# Fitting a helical minibinder to a phage portal protein

The site on this phage portal protein posed a mixed chemical problem: its strands and loops displayed aromatic and aliphatic side chains among charged ones. A binder had to cover the nonpolar groups without leaving their charged neighbours deprived of both water and partners.

Target sequence: MTIIERIADELARLFPDATIYTENQADGFQEPSFFIEKIDTSEAPEMFDRQYRKYAYQVIYFPDPDNPKTDMERVEDYLLSGLLELKNFAPLRHIQVTQQEDNTLIYQFEVWGRFYPDKKDEIKLNNEEVKGNIK

Starting minibinder, 92 residues: MTLKDILLLMVMQGDPILYGPKAQGDLTEEQIEEYKEDRAELKKLVQKHKDEVIEFLEKGPKAEGLDKNDSDIKEVYKFFKKNPDIVEYFLN

All structures and effects were computed, and none was measured experimentally.

Initially, the binder's first helix lay against target Pro45, Met47, Tyr52 and Trp112. Its second offered carboxylates to target Arg50 and Arg114, and its third reached Lys54 and His94. Each variant was made from the incumbent, the best design so far.

## 1. Y35F, D38Y and S71L

With Y35F, D38Y and S71L, predicted affinity fell steeply, and no reliable complex emerged. Binder Asp38 had formed salt bridges with target Arg50 and Arg114, which neutral tyrosine could not reproduce. That was the likeliest cause, since binder Tyr35 and Ser71 had only grazed the target.

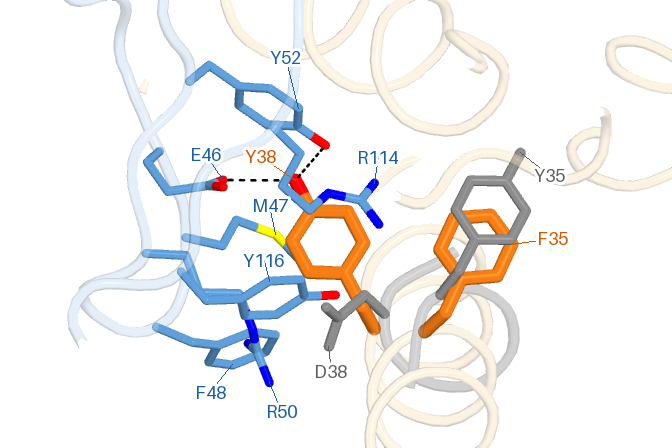
D38Y and Y35F near target Phe48, Arg50, Arg114 and Tyr116, with old side chains gray, new ones orange and target residues blue. Only one of the repeated predictions is pictured each time, with dashes for its possible hydrogen bonds; some don't hold up in repeat predictions, and the text doesn't count them.

## 2. D5L, Q31F and D72R

The substitutions D5L, Q31F and D72R were predicted to be very harmful, leaving the binder's placement uncertain. Binder Asp72 had paired with target Lys54, so charge reversal plausibly introduced repulsion. Phenylalanine also could not replace binder Gln31's hydrogen bond to the target Pro117 backbone.

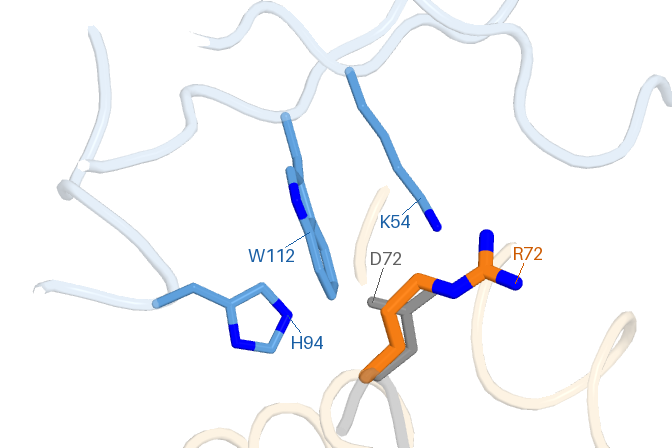
D72R, laid onto the earlier pose, beside target Lys54, His94 and Trp112.

## 3. A40E, E41Q and I54E

Together, A40E, E41Q and I54E were predicted to be harmless but were not retained. Binder Gln41 rested against target Phe48 as glutamate had, suggesting that this contact needed no charge. Binder positions 40 and 54 stayed off the interface.

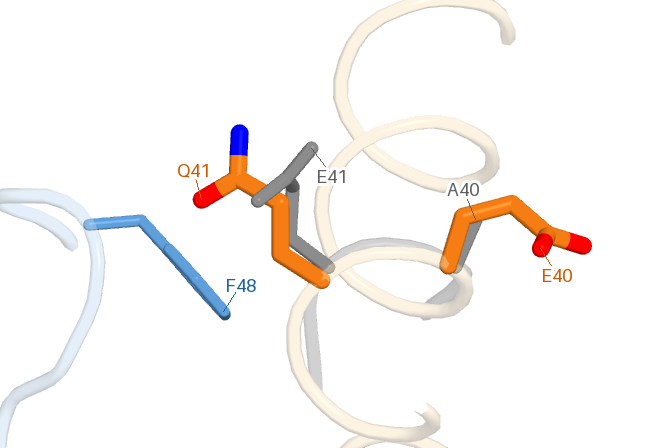
E41Q and A40E, shown with target Phe48.

## 4. L8I and E41M

L8I and E41M raised predicted affinity, and this variant became the incumbent. In the first helix, Ile8 kept target Pro45 but lost Trp112. In the second, Met41 offered target Phe48 a nonpolar partner, probably a better match than glutamate. The binder also shifted, bringing its Pro16 against target Arg114 and its Tyr19 to Glu85 and Asn88. Neither substitution could be credited alone.

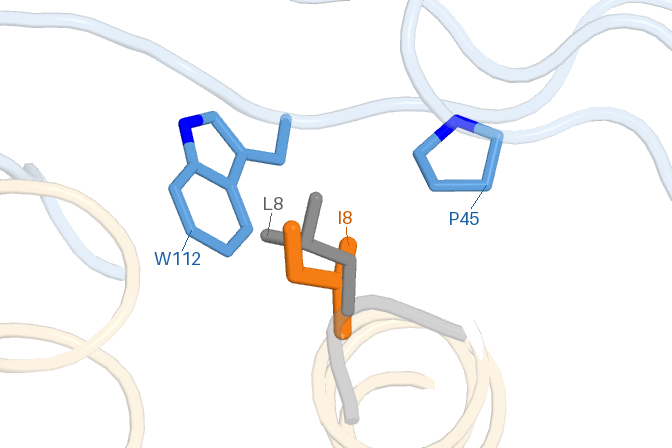
L8I beside target Pro45 and Trp112.

## 5. T2S and G20Q

The loop substitutions T2S and G20Q sharply lowered predicted affinity and gave no dependable binding arrangement. Neither original residue had steadily touched the target, so direct contacts did not explain the fall.

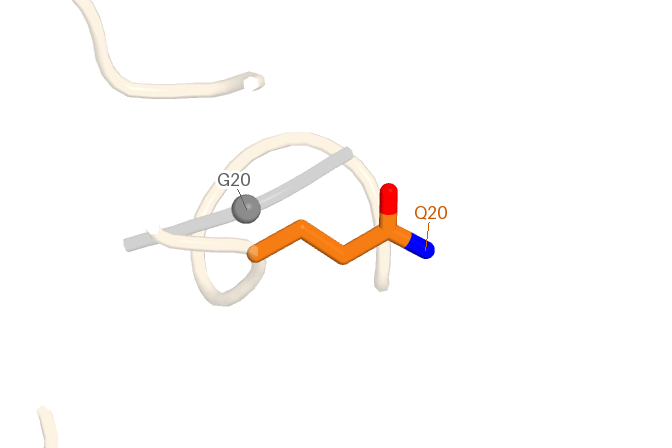
G20Q, with no target residue near enough to draw.

## 6. I54K and L57A

I54K with L57A was predicted to be harmful. Both second-helix positions lay off the interface before and after, yet the binder moved, and its Pro16 and Tyr19 lost the contacts gained in variant 4. Removing nonpolar bulk may have disturbed the binder's own packing.

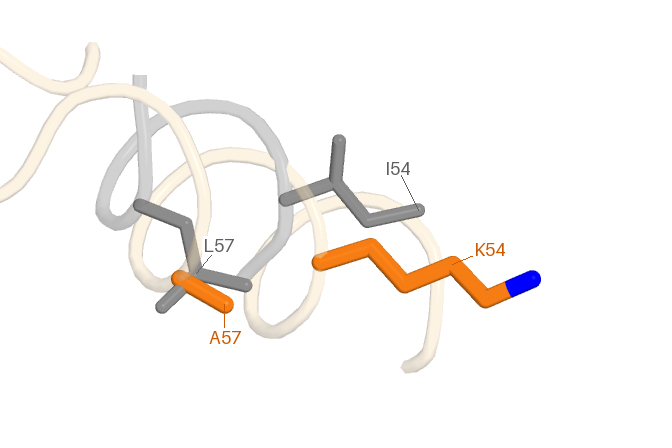
I54K and L57A, with no target residue in drawing range.

## 7. G20Q and L45A

When G20Q was paired with L45A, predicted affinity fell markedly. Binder Gln20 found no stable partner, and Ala45 merely brushed target Met47. The damage seemed indirect: the binder shifted, separating its Pro16 from target Arg114 and its Tyr19 from Glu85 and Asn88.

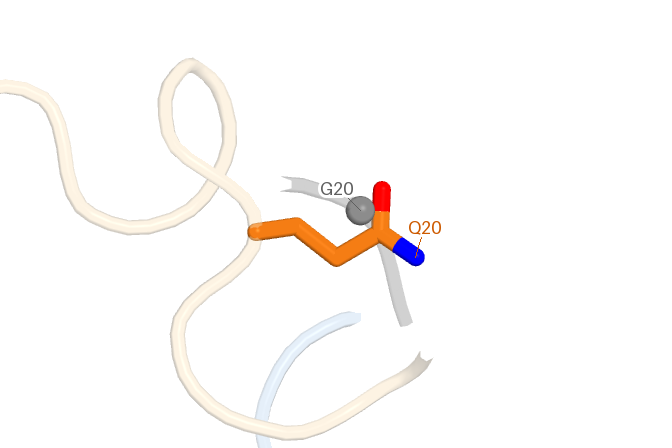
G20Q, with the target too distant to be drawn.

## 8. G20Q, I32V and Y89F

The combination of G20Q, I32V and Y89F was predicted to be severely harmful, with no trustworthy complex. None of these binder positions had held a steady target contact. Suspicion fell on the recurring G20Q in this loop context, although it had not been tested alone.

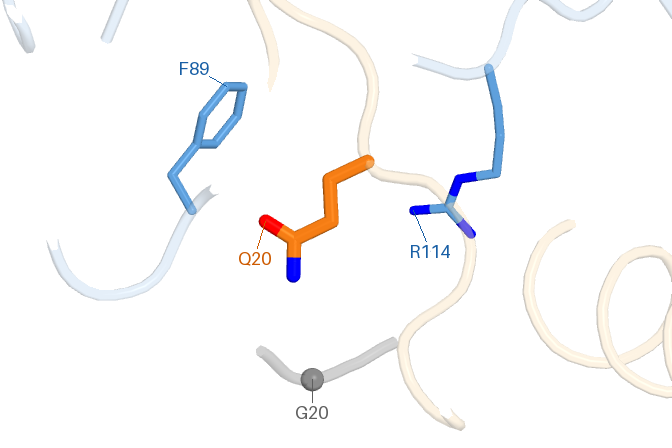
G20Q, laid onto the earlier pose, near target Phe89 and Arg114.

## 9. Q13M, Y35E and S71N

Q13M, Y35E and S71N left predicted affinity about level, and the incumbent stood. Binder position 13 exchanged a hydrogen bond to target Tyr52 for packing against Tyr52 and Met47. Position 35 largely withdrew from target Arg114, but binder Glu34 and Asp38 gained salt bridges to it. Gains and losses apparently cancelled.

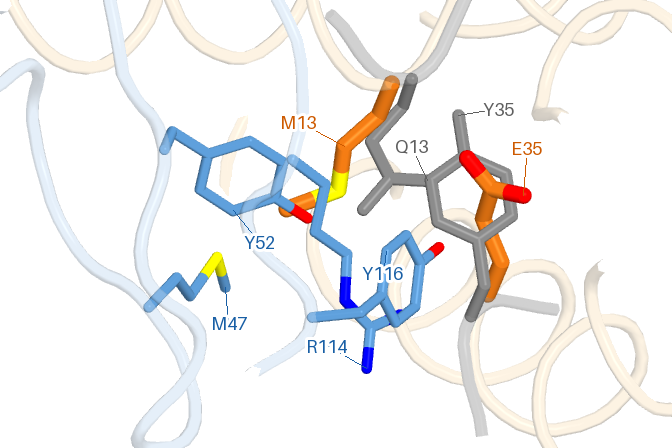
Q13M and Y35E with target Met47, Tyr52, Arg114 and Tyr116.

## 10. G20Q and K62E

G20Q with K62E brought a large fall in predicted affinity. Neither loop position engaged the target steadily, before or after. As in variant 7, the binder moved and its Pro16 and Tyr19 lost contacts, again suggesting an indirect effect.

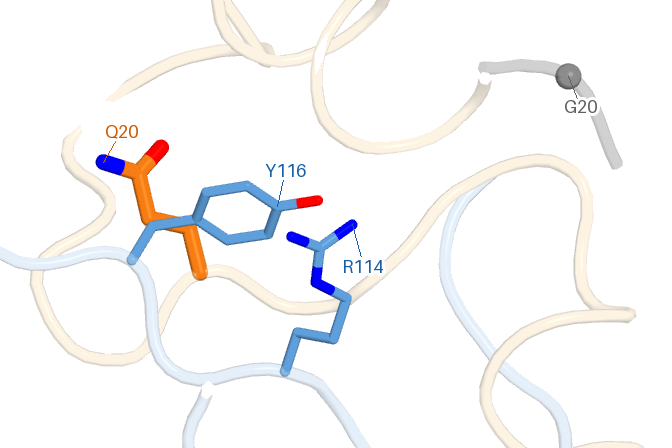
G20Q near target Arg114 and Tyr116, with the old binder laid onto the new pose.

## 11. M1R, D5F and L9V

M1R, D5F and L9V were predicted to be strongly harmful, and the binder could not be placed reliably. Its Leu9 had lain against target Met47 and Tyr52, and its Asp5 against Pro45. Valine may have been too short, or phenylalanine too bulky.

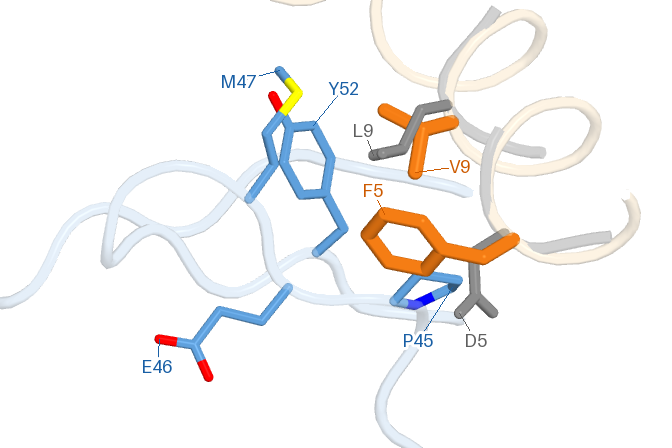
D5F and L9V, laid onto the earlier pose, by target Pro45, Met47 and Tyr52.

## 12. P16L, G20Q and A23G

P16L, G20Q and A23G were predicted to be helpful, and all three passed into the new incumbent. Binder positions 16 and 23 gave up their contacts with target Arg114. Gln20 took over Ala23's packing against target Phe89 and used its amide to hydrogen-bond to that residue's backbone. Binder Ile8 regained target Trp112, while binder Asp26 engaged target Met1 and Arg6.

Because G20Q had previously appeared only in much poorer variants, its effect probably depended on its neighbours. Removing a proline and adding a glycine may have restored backbone freedom lost with Gly20.

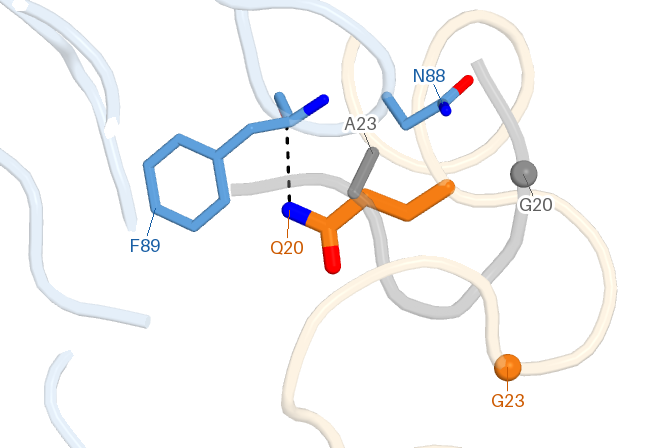
A23G and G20Q beside target Asn88 and Phe89, with the old binder laid onto the new pose.

## 13. D15E, L42Q and E75K

After D15E, L42Q and E75K, predicted affinity plunged and the binding geometry was unresolved. Binder Asp15 had formed a salt bridge with target Arg93, which binder Glu75 also touched. Lengthening one acid and making the other positive could have spoiled that arrangement, while Gln42 was a more polar partner for target Met47.

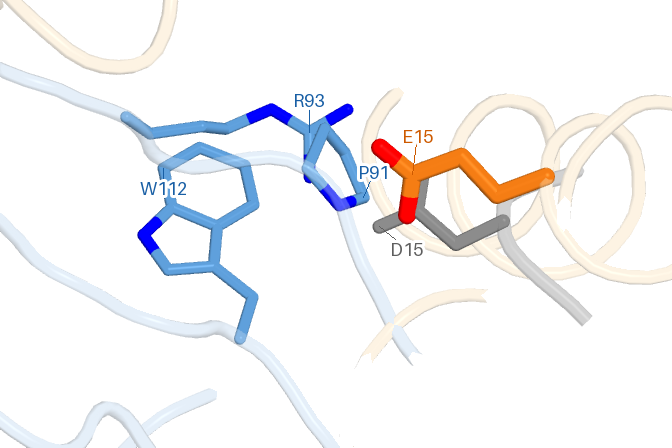
D15E, laid onto the earlier pose, near target Pro91, Arg93 and Trp112.

## 14. D5E, Q24Y and A40E

The set D5E, Q24Y and A40E was predicted to be harmful. Binder Glu5 only skimmed target Pro45, where aspartate had packed, and binder Ile8 and Leu9 lost that proline too. Tyr24 and Glu40 held no lasting target contact, so a less snug first helix seemed the likeliest explanation.

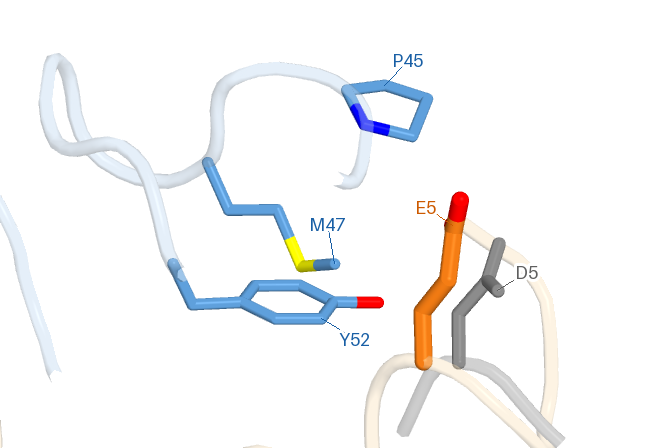
D5E with target Pro45, Met47 and Tyr52.

## 15. K22E and E29P

K22E and E29P were predicted to be harmless, leaving the incumbent in place. Neither position had a steady target partner in either form, which probably explained the tolerance, although binder Glu34 stopped packing against target Arg50.

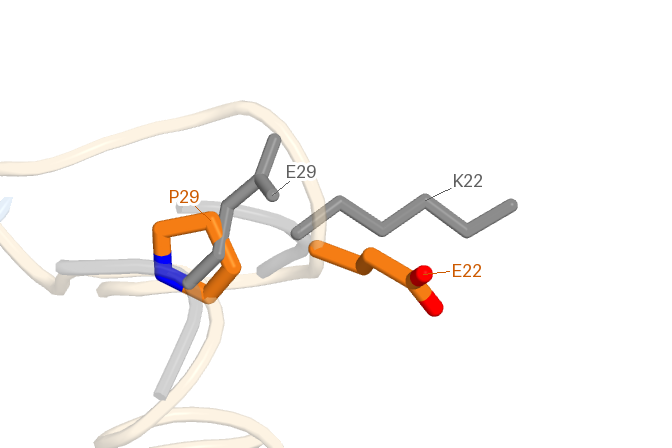
K22E and E29P, with no target residue close enough to show.

## 16. M1I, M12R and D26E

With M1I, M12R and D26E, predicted affinity fell far below the incumbent's. Binder Met12 had spanned target Ala44, Tyr52 and Trp112; arginine kept only Tyr52, and binder Ile8 and Leu9 also lost packing. Since Glu26 preserved the salt bridge to target Arg6, a charge on the nonpolar patch was the chief suspect.

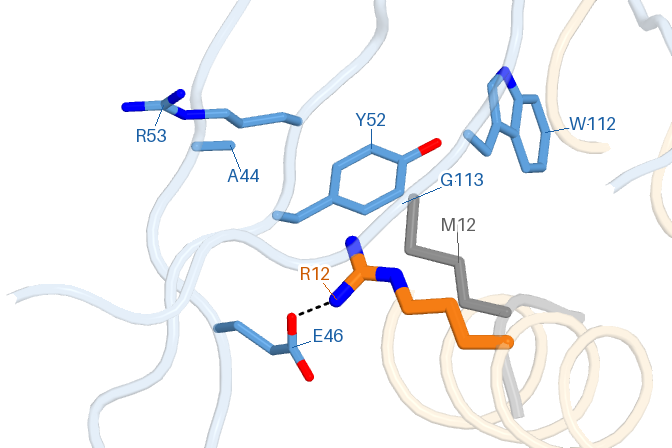
M12R among target Ala44, Tyr52 and Trp112.

## 17. M12V, D26P and L42F

M12V, D26P and L42F lowered predicted affinity. Binder Val12 reached only target Tyr52, suggesting that length mattered as well as hydrophobicity. Binder Pro26 found target Phe89 and Asn127 but forfeited the Arg6 salt bridge, while Phe42 kept the contact with target Met47.

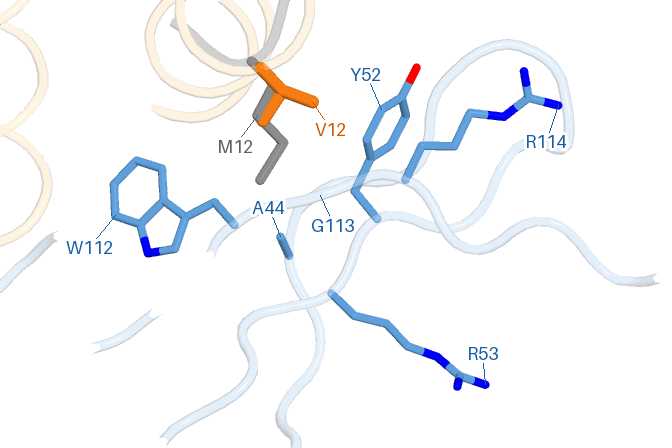
M12V with target Ala44, Tyr52 and Trp112.

## 18. M1K, S71L and D72Q

Combined, M1K, S71L and D72Q were predicted to be highly harmful. Binder Gln72 reduced the salt bridge with target Lys54 to a hydrogen bond and lost the bond to His94. These losses probably outweighed both relief from target Glu110's like charge and binder Lys1's new bond to the target Glu46 backbone. Binder position 71 remained marginal.

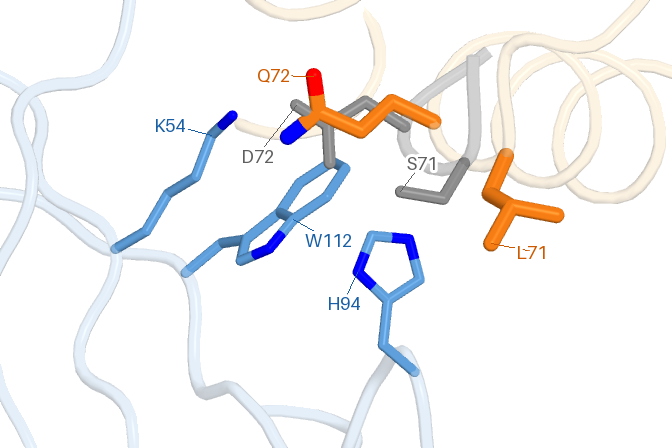
D72Q and S71L beside target Lys54, His94 and Trp112.

## What the target asked of a binder

Variant 12 was the best overall, carrying L8I, P16L, G20Q, A23G and E41M. Its predicted affinity stood far above that of the starting design, and its interface was modelled with confidence.

Final sequence: MTLKDILILMVMQGDLILYQPKGQGDLTEEQIEEYKEDRAMLKKLVQKHKDEVIEFLEKGPKAEGLDKNDSDIKEVYKFFKKNPDIVEYFLN

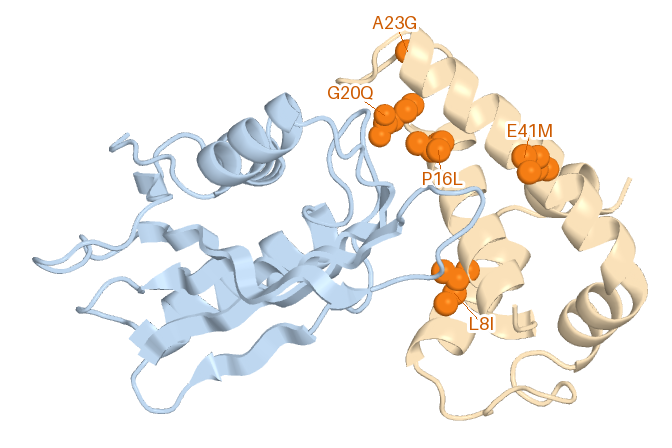
The final complex, with the target pale blue, the binder pale orange and side chains differing from the start as orange spheres.

Because substitutions came in groups, individual preferences remained inferences. The predictions favored a nonpolar first-helix face, with binder Ile8, Leu9, Val11 and a long, uncharged Met12 covering the target patch around Pro45, Tyr52 and Trp112, and a compact Asp5 at its edge. Nonpolar binder Met41 and Leu42 suited target Phe48 and Met47.

Around this patch, they favored binder carboxylates facing target cations: Asp15 at Arg93, Asp26 at Arg6, Asp72 at Lys54, Glu75 beside Arg93, and Glu34, Glu37 and Asp38 around Arg50 and Arg114. Binder Tyr19 and Gln20 covered target Phe89, but Gln20 was favored only alongside Leu16 and Gly23.

The predictions disfavored variants that removed the negative charge at binder position 38, 72 or 75, shortened Leu9 or Met12, or put charged or polar groups at positions 12 and 42. Some changes away from the interface were tolerated, but lack of target contact did not make a position safe to alter.